The target is lipopolysaccharide heptosyltransferase II from Oceanospirillum.

Target sequence: MNILLISDAHPEGLFNIQCLMQRLVQKYKECHICLMAPQAIHSLARRLEHLDELLVLPDMTMPLKYFWIAGRQLETWQFDQAIILTHNWKPALIPWMAGVSRRTGYLGRLRLITVNDARWLNRKNVPCETTQYVALADDHGEAVQEFSQPRLIADKTNAQALIKEHYLESERPVAVFCPGGAARQNQKWPASQWAQLAIELIDQGWTIRLIAPQADRAFCEQICASLDREQQMEIANLAGRLAWEDMVDLIASGRVTVTLNNIFASIVQALRQPLVVLSGANEFQPADKDTSEQRSVSSNRSCQPCDQAECQRIRNRTITVPCMEELSVDRVRSSILSMVPVQEVD

Starting minibinder sequence: MTRILSGIEFNPDGSVDANIEVYNPEDDDEVEEIIDYIKRDLVESMAFFFLSPDSDGILIPLRIRVFKQKRGEPPEFIREYNFELFVN

A model of the two together, with the target as the first chain:
Amino acid sequence: MNILLISDAHPEGLFNIQCLMQRLVQKYKECHICLMAPQAIHSLARRLEHLDELLVLPDMTMPLKYFWIAGRQLETWQFDQAIILTHNWKPALIPWMAGVSRRTGYLGRLRLITVNDARWLNRKNVPCETTQYVALADDHGEAVQEFSQPRLIADKTNAQALIKEHYLESERPVAVFCPGGAARQNQKWPASQWAQLAIELIDQGWTIRLIAPQADRAFCEQICASLDREQQMEIANLAGRLAWEDMVDLIASGRVTVTLNNIFASIVQALRQPLVVLSGANEFQPADKDTSEQRSVSSNRSCQPCDQAECQRIRNRTITVPCMEELSVDRVRSSILSMVPVQEVD
Amino acid sequence: MTRILSGIEFNPDGSVDANIEVYNPEDDDEVEEIIDYIKRDLVESMAFFFLSPDSDGILIPLRIRVFKQKRGEPPEFIREYNFELFVN
């Protein structure tokens, strides 16, 4: 089977796509999967398990001829099926012009000519987006009740090159901190508590790597500035210095990763790496019930999980929320050390 | 969740055949909603992709066959609808 997936998803949507890829590989004995997606998400997409080829989806503002040309160039690829994960009519032109005989997707405006294997989406009956994606692998569009957690595959060779490039060589066990990436500012753990956790782990023989997007570089600098000169030798601020694929590879090279409940938690889960999630408003969902290496730590306030976009208790406050402020360093450190007793072996 | 369109065929004589598969073909409101969508979207799509602004329009015979979706079995034919669509 030679399958074309077409998506305009945000980065979080790649995990839904990966679940679909797993279903396709289970369904077909030999399956070659090509993903056409916006350039902006290619860095993270390169780490999806079961991805064979990655292509650029034209921007929706481009003239129609670009979609026609893209389809014509794909004609020689001889796809058996295209699965159009977008609802816009323009992306569906590509597999139609490529001569793909089976073109699967949900119904949408102007799609009956371009999508010939159309499905009706009843969002009331199927509210879960992952289930909606995975159902497109089924010949009859039946919702799957169970599906495996998404998988990312790190590049160990790239991780070694990044360690050399950023002078990260160490004989100490590595704790990765992902303190950024919060969709909401009220989900952050205070910089002073990140710093204190780093100090305590460094004193116990660890080295720390801060991994975060560019937007969080100043926050990570604030964390580092709280450490003394000798402690600063054992912490590296990589915030804003890494592409997404590089973040994945370095996270995978660490002994344990401490994250907020966001995309970084999803990345660590998809890598099957040791994970401590700092949980505030939203409950953390473990990948598999039988894994002992993924833990959620919370302050256990009676309002948790509130699942609110904004905390009702901080309407006049500017920075942090009680559920995150009250999450003690001791609870987080104890959770880390109970999972990874580094020095206990020797 | 249903596979609404299990096949659409554009015949050489200019007619269109569409098969729909539903779990509850007795749900007249759901079936009618699906049929109304197919008729509307087919008219819009044909006009948008194939007709010039100068065209007098065309009549498209449309046959819609309704099947009951069965798990692990071939779909059961229930009924057929025939329409004539004016596309301009």
């Amino acid at each position: 089977m030679n399958i074309l997936l077409i998506s305009d998803a945000h980065p979080e949507g790649l995990f839904n796509i990966q679940c679909l890829m797993q279903r396709l590989v289970q369904k077909y004995k030999e399956c070659h999967i090509c993903l056409m997606a916006p350039q902006a998400i290619h860095s993270l997409a390169r780490r999806l398990e079961h991805l064979d080829e990655l292509l650029v989806l034209p921007d929706m503002t481009m003239p129609l001829k670009y979609f026609w040309i893209a389809g014509r160039q794909l004609e020689t690829w001889q796809f058996d099926q295209a699965i159009i994960l977008t609802h816009n009519w323009k992306p569906a032109l590509i597999p139609w012009m490529a001569g793909v005989s089976r073109r699967t997707g949900y119904l949408g405006r102007l799609r009956l000519i371009t999508v010939n294997d159309a499905r009706w989406l009843n969002r009331k009956n199927v509210p879960c987006e992952t289930t909606q994606y995975v159902a497109l692998a089924d010949d009859h569009g039946e919702a799957v009740q169970e599906f495996s957690q998404p998988r990312l595959i790190a590049d160990k060779t790239n991780a070694q090159a990044l360690i050399k490039e950023h002078y990260l060589e160490s004989e100490r066990p590595v704790a990765v901190f992902c303190p950024g990436g919060a969709a909401r500012q009220n989900q952050k753990w205070p910089a002073s508590q990140w710093a204190q956790l780093a100090i305590e782990l460094i004193d116990q023989g660890w080295t720390i790597r801060l991994i975060a997007p560019q937007a969080d570089r100043a926050f990570c600098e604030q964390i580092c500035a709280s450490l003394d000169r000798e402690q600063q030798m054992e912490i590296a601020n990589l915030a804003g210095r890494l592409a997404w694929e590089d973040m994945v590879d370095l996270i995978a090279s660490g002994r344990v990763t401490v994250t907020l409940n966001n995309i970084f938690a999803s990345i660590v889960q998809a890598l099957r790496q040791p994970l401590v999630v700092l949980s505030g408003a939203n409950e953390f969902q473990p990948a598999d019930k039988d894994t002992s290496e993924q833990r959620s730590v919370s302050s256990n306030r009676s309002c948790q999980p509130c699942d609110q976009a904004e905390c009702q208790r901080i309407r006049n406050r500017t920075i942090t929320v009680p559920c995150m402020e009250e999450l003690s360093v001791d609870r987080v450190r104890s959770s880390i050390l109970s999972m990874v007793p580094v020095q206990e072996v020797d | 969740m249903t596979r609404i369109l299990s096949g659409i065929e554009f015949n050489p004589d200019g007619s269109v055949d569409a098969n729909i598969e539903v779990y509850n073909p007795e749900d007249d409101d759901e079936v009618e909603e699906i049929i109304d969508y197919i008729k509307r979207d087919l008219v819009e799509s044909m006009a948008f992709f194939f007709l010039s602004p100068d065209s007098d329009g065309i009549l498209i015979p449309l046959r819609i066959r309704v099947f009951k979706q069965k798990r692990g079995e071939p779909p059961e034919f229930i009924r057929e609808y025939n329409f004539e669509l004016f596309v301009n």

All structures and outcomes here are computed predictions, not measurements, and real binding may differ.

The first variant changes phenylalanine 49 to isoleucine in the binder's helix, where the aromatic ring rests against the target's Trp89 and Leu93. With this change, the modelled complex seems more loosely bound, so the starting design remains the baseline. Ile49 loses both partners and only grazes target Ile113. A shorter, branched side chain probably cannot reach the hydrophobic patch that the ring covers.

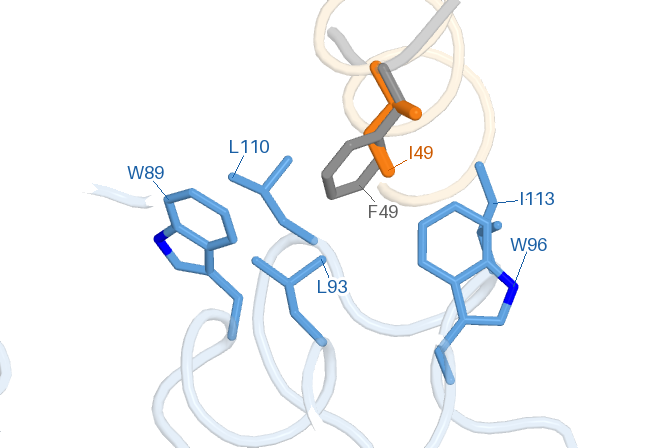
Phenylalanine 49 to isoleucine, with the old side chain in gray, the new one in orange, and target residues including Trp89, Leu93 and Ile113 in blue. In every panel, a dashed line is a polar contact in that particular model; the text goes by what most predictions agree on, which may be fewer bonds.

Next come two helix changes, isoleucine 38 to leucine and serine 45 to lysine. The original residues touch target Leu112 and Ile113, respectively. The pair is predicted to underperform the baseline by a wide margin and is dropped. The binder cannot be placed reliably, so there are no new contacts to read. A long, charged lysine may fit poorly where serine meets a hydrophobic surface, but either change could be responsible.

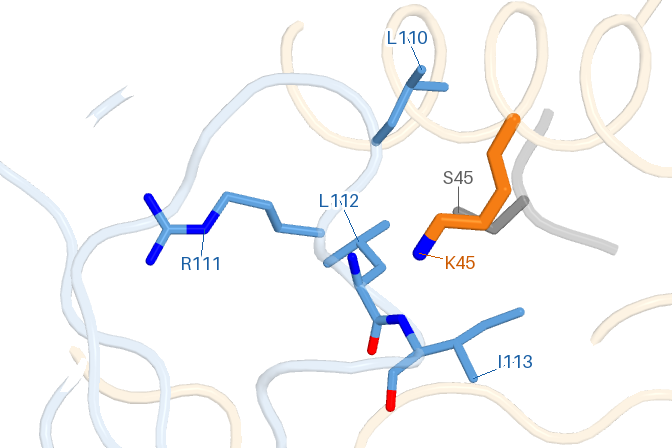
Serine 45 to lysine, with target Leu110, Arg111, Leu112 and Ile113.

Another variant combines aspartate 29 to glutamate in the helix with tyrosine 81 to aspartate in the binder's fourth strand. Neither original residue keeps a consistent contact with the target. Against the baseline, predicted binding is much stronger, and both changes are carried forward.

Glu29 forms a salt bridge with target Lys124, plausibly because its extra carbon brings the charge within reach, while Asp81 has no lasting target partner. Elsewhere, binder Met1 gains a backbone hydrogen bond with target Gly141, and binder Leu5 loses one with target Ala118. The salt bridge is an appealing explanation, though neither change is tested alone.

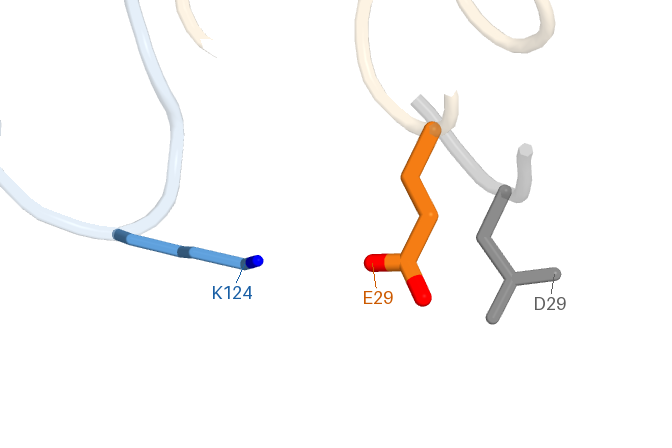
Aspartate 29 to glutamate, with target Lys124.

Arginine 3 to serine, in the binder's first strand, comes with phenylalanine 48 to leucine in the helix. Arg3 forms a salt bridge with target Asp117 but also sits near the target's positively charged Arg102 and Arg119. Phe48 lies against target Trp89 and Leu110. These changes are expected to leave binding about as it is, and neither is kept.

Ser3 hydrogen bonds to target Arg119 and the Gly141 backbone, while Leu48 retains the Trp89 contact. New hydrogen bonds and less charge repulsion may make up for what is lost.

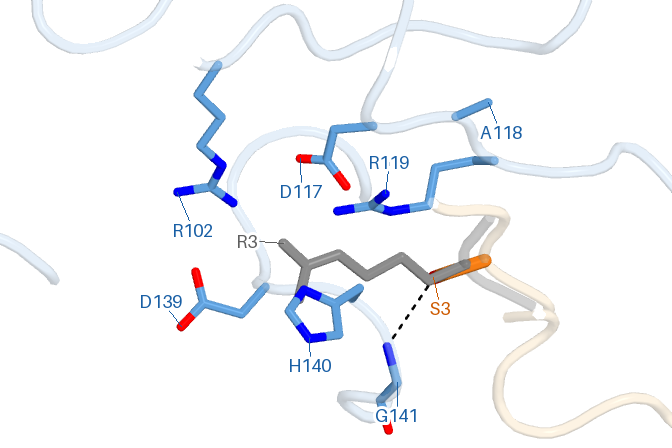
Arginine 3 to serine, with target residues including Arg102, Asp117, Arg119 and Gly141.

Glutamate 26 to lysine reverses a charge in a binder loop, where the glutamate hydrogen bonds to target Asn122. With lysine there, the modelled complex seems about as tightly bound, and the baseline stays. Lys26 only brushes Asn122, which suggests that this hydrogen bond contributes little.

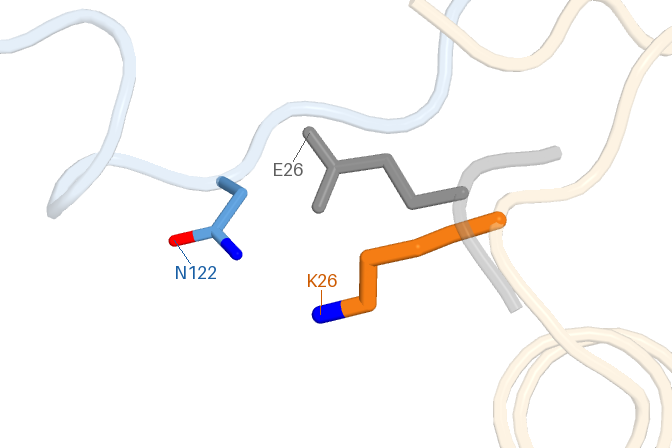
Glutamate 26 to lysine, with target Asn122.

Back in the helix, isoleucine 34 to valine is paired with glutamate 44 to asparagine. Ile34 touches target Trp120, while Glu44 lies along target Arg109 and Leu110 and forms a salt bridge with the arginine. This variant falls far short of the baseline in the prediction.

Val34 still meets Trp120, but Asn44 has only a faint contact with Leu110, and the binder shifts on the target. Losing the charge pair is a likely cost, although the smaller valine may contribute.

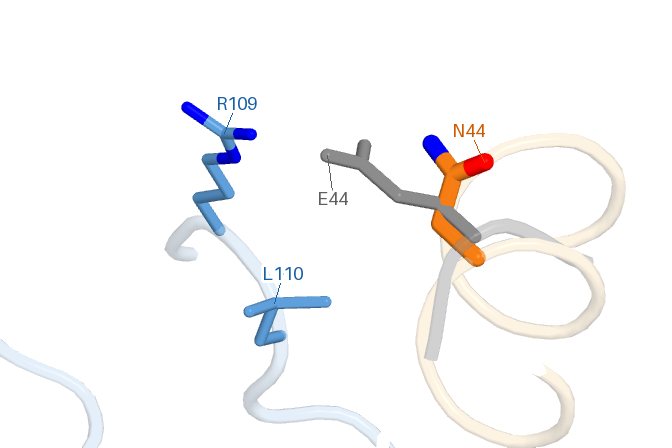
Glutamate 44 to asparagine, with target Arg109 and Leu110.

The next variant changes glutamate 26 to aspartate and glutamate 44 to arginine, at the binder positions that pair with target Asn122 and Arg109. Compared with the baseline, computed binding is much weaker.

Asp26 loses its hold on the target, and Arg44 puts a positive charge beside Arg109. Since position 26 has already given up its hydrogen bond without apparent harm, replacing attraction with repulsion at position 44 is the likelier cause.

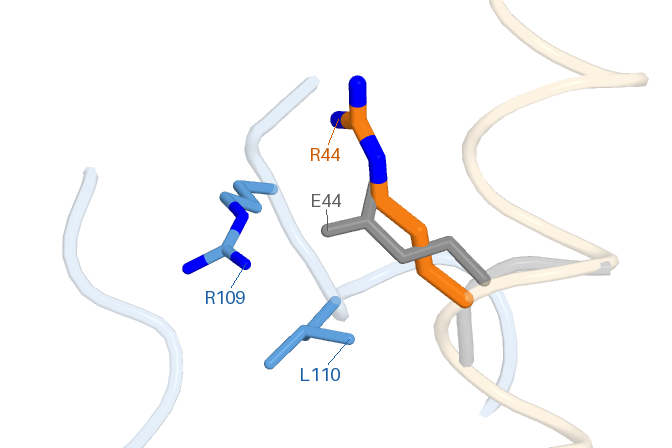
Glutamate 44 to arginine, with target Arg109 and Leu110.

Isoleucine 38 to valine removes one carbon from a helix residue that touches target Leu112. This change is predicted to strengthen binding, and it joins the baseline.

Val38 keeps the Leu112 contact. Nearby, binder Tyr37 now rests on Leu112 and trades a hydrogen bond to the target's Arg109 backbone for one to the Leu112 backbone. Binder Asp41 also gains a bond to the backbone of target Arg111. The smaller side chain may let the helix settle more snugly against this target loop.

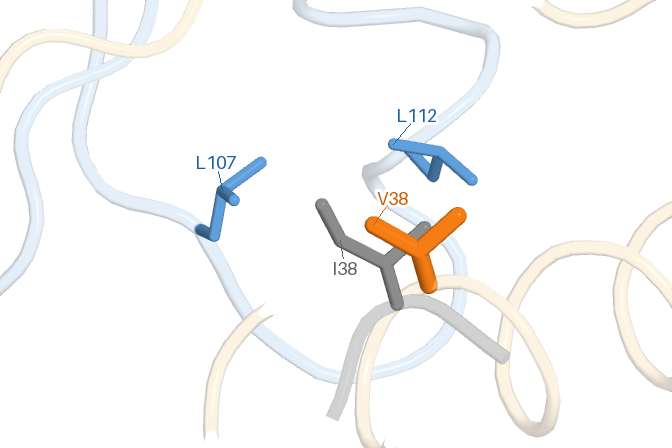
Isoleucine 38 to valine, with target Leu107 and Leu112.

Further along the helix, leucine 42 to glutamate is combined with phenylalanine 50 to tyrosine. Leu42 contacts target Leu112 and Ile113, and Phe50 contacts target Trp96. With both changes, the modelled complex seems far more loosely bound.

Glu42 still touches Leu112, but Tyr50 has no stable contact, and binder Tyr37 loses hydrogen bonds to the target loop. Both changes bring polar groups to hydrophobic surfaces, where shedding water is probably costly. Their individual effects cannot be separated here.

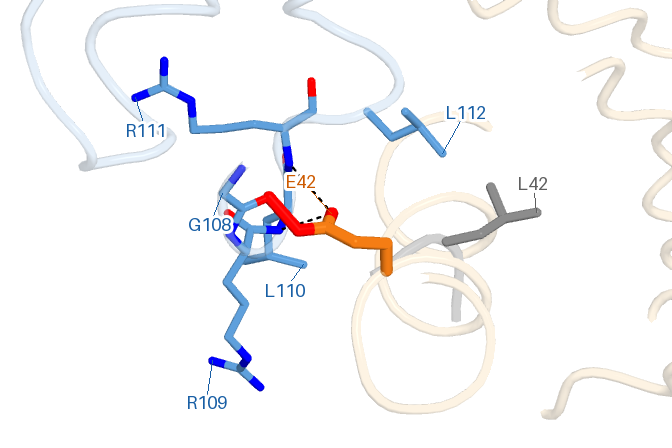
Leucine 42 to glutamate, with the old binder overlaid on the new pose beside target Gly108 through Leu112.

Leucine 42 to proline alters the same binder position alone, again replacing the side chain that meets target Leu112 and Ile113. The variant is predicted to roughly match the baseline and is not kept.

Pro42 retains Leu112, and binder Ser6 gains a hydrogen bond to that residue's backbone. Proline usually strains a helix, and the contacts do not clearly explain why it is tolerated.

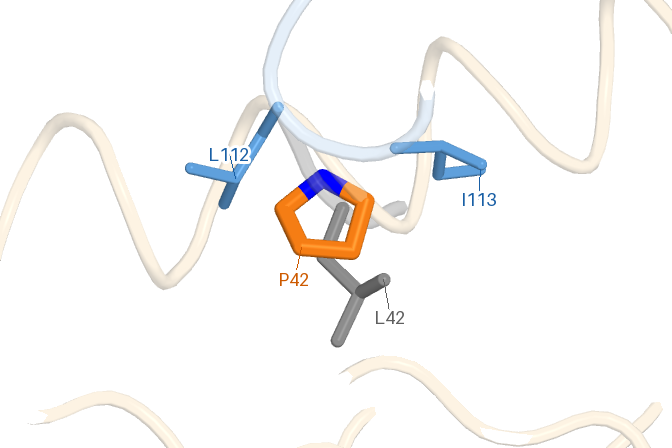
Leucine 42 to proline, with target Leu112 and Ile113.

Leucine 42 to threonine puts a small polar residue by those same two target side chains. Against the baseline, predicted binding is about equivalent, so leucine stays. Thr42 makes only glancing contact with Leu112, suggesting that leucine's packing here is largely dispensable.

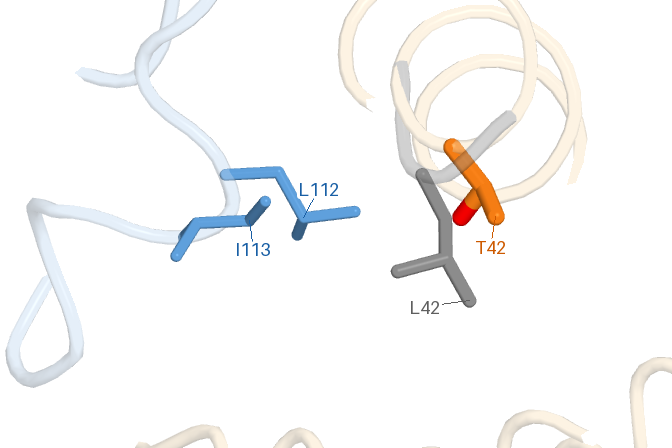
Leucine 42 to threonine, with target Leu112 and Ile113.

Tyrosine 37 to asparagine replaces a helix residue that touches target Leu107, Gly108, Leu112 and Trp120 and hydrogen bonds to the backbones of Gly108 and Leu112. The change is expected to strengthen binding, and this variant becomes the baseline.

Asn37 keeps only the Trp120 contact. However, binder Ser6 gains a hydrogen bond to the Leu112 backbone and a contact with target Asn116. Removing the bulky ring may let the binder's first strand fit better. A residue with many contacts is not necessarily the best one for its position.

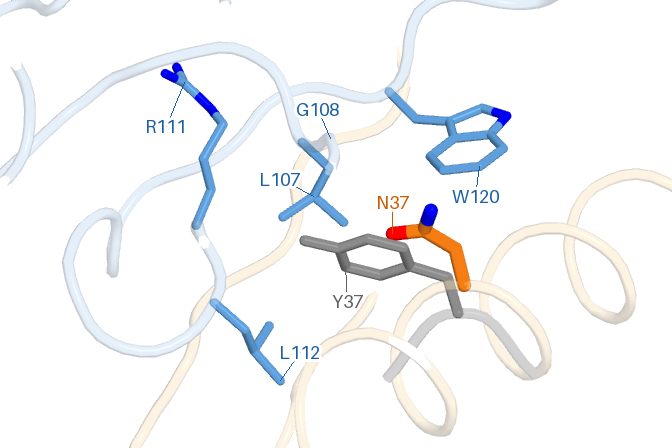
Tyrosine 37 to asparagine, with target Leu107, Gly108, Arg111, Leu112 and Trp120.

Serine 45 to arginine changes the helix residue that sits against target Ile113. With arginine in place, the modelled complex seems much more loosely bound.

Arg45 contacts target Leu110 instead, while binder Phe48 loses Leu110 and binder Phe50 loses target Trp96. A long, positive side chain here probably disturbs the neighbouring aromatic packing, which would also fit the earlier lysine variant.

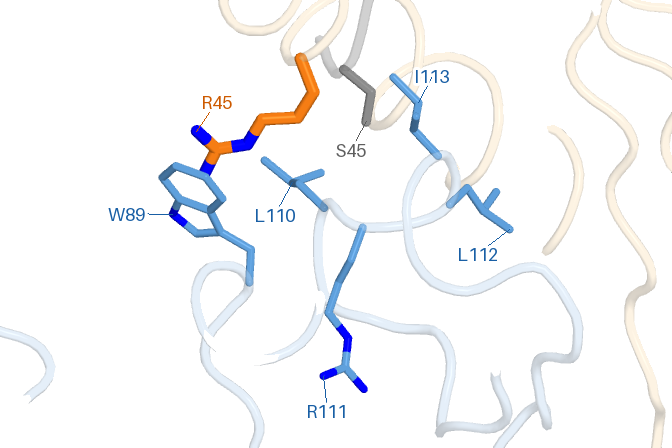
Serine 45 to arginine, with target residues including Trp89, Leu110 and Ile113.

Arginine 3 to tyrosine is tried alongside isoleucine 34 to leucine. In the binder's first strand, Arg3 pairs with target Asp117 and hydrogen bonds to the target's Asp139 backbone. In the helix, Ile34 meets target Trp120. The combination is predicted to fall well below the baseline.

Tyr3 only skims target Arg119 and Trp120, and binder Met1 loses its backbone bond with target Gly141. Leu34 still touches Trp120. Unlike serine, tyrosine supplies no replacement hydrogen bonds, which may explain the difference, though the new shape at position 34 could also matter.

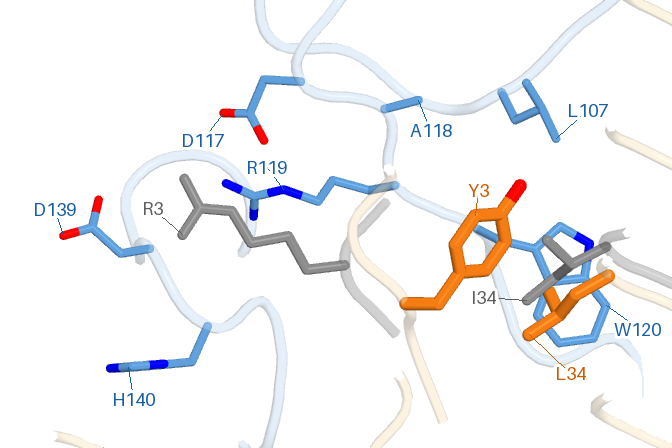
Arginine 3 to tyrosine and isoleucine 34 to leucine, with target residues including Asp117, Arg119, Trp120 and Asp139.

Glutamate 30 to aspartate in the helix accompanies glutamine 69 to leucine in a binder loop. Glu30 lies against target Trp120 and hydrogen bonds to target Asn122, while Gln69 just reaches target His140. Relative to the baseline, computed binding is far weaker.

Leu69 settles against His140, but Asp30 holds neither of glutamate's contacts, and the binder moves on the target. Aspartate may be too short despite carrying the same charge, although the leucine could also encourage the shift.

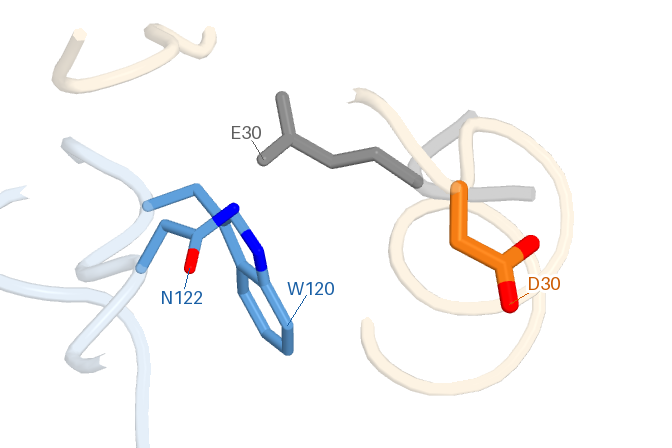
Glutamate 30 to aspartate, with target Trp120 and Asn122.

Aspartate 41 to isoleucine and methionine 46 to isoleucine both fall in the helix. Asp41 hydrogen bonds to the backbones of target Leu110, Arg111 and Leu112, and Met46 rests on target Ile113. Together, the changes are predicted to weaken binding greatly.

Ile41 touches target Leu107, Gly108 and Leu112, but its side chain cannot form hydrogen bonds, and Ile46 scarcely reaches Ile113. Hydrophobic contact probably cannot replace aspartate's grip on the loop backbone, though the loss of methionine may add to the cost.

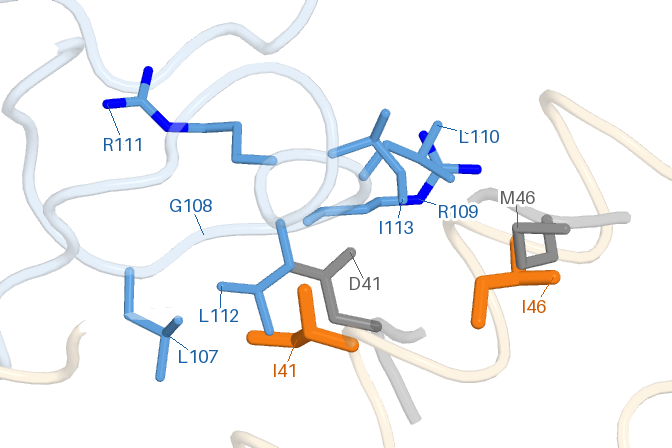
Aspartate 41 to isoleucine and methionine 46 to isoleucine, with target Leu107 through Ile113.

The best design overall carries aspartate 29 to glutamate, tyrosine 37 to asparagine, isoleucine 38 to valine and tyrosine 81 to aspartate. It is predicted to bind far better than the starting design, and its interface is modelled with confidence.

Final sequence: MTRILSGIEFNPDGSVDANIEVYNPEDDEEVEEIIDNVKRDLVESMAFFFLSPDSDGILIPLRIRVFKQKRGEPPEFIREDNFELFVN

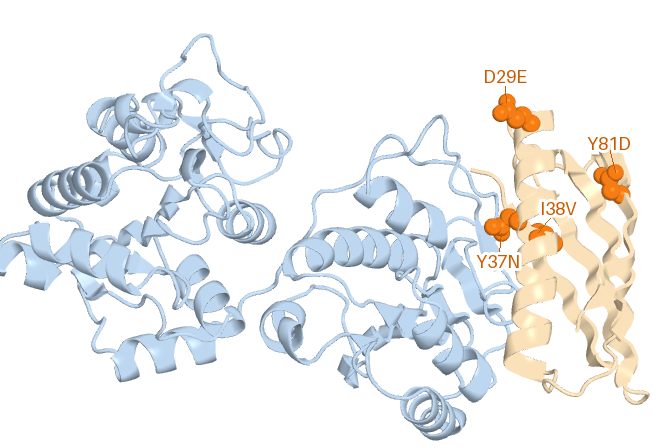
The whole final complex, with the target in pale blue, the binder in pale orange and the side chains that differ from the start as orange spheres.

The predictions favor a binder whose helix fits closely along the target loop from Leu107 to Ile113. That means an aspartate at binder position 41 to bond with the loop backbone, a compact valine at 38, asparagine over tyrosine at 37, and a small residue such as serine at 45. Beyond these, binder phenylalanines 48 to 50 cover target Trp89, Leu93 and Trp96, with the clearest case for a ring at 49. Position 42 is more forgiving, accepting proline or threonine.

They also favor glutamates that reach polar partners: binder position 29 to target Lys124, 30 to Asn122, and 44 to Arg109, though the evidence for each comes from paired changes. Binder Ile34 and Asn37 rest on target Trp120, and the binder's first six residues add backbone hydrogen bonds with target Asn116, Ala118, Trp120 and Gly141.

The clearest things to avoid, by these predictions, are a long positive side chain at binder position 45 and isoleucine in place of the ring at 49. The paired changes also argue against removing the acid at 41 or 44, shortening it at 30, placing tyrosine at 3, or adding polarity at 42 and 50 together.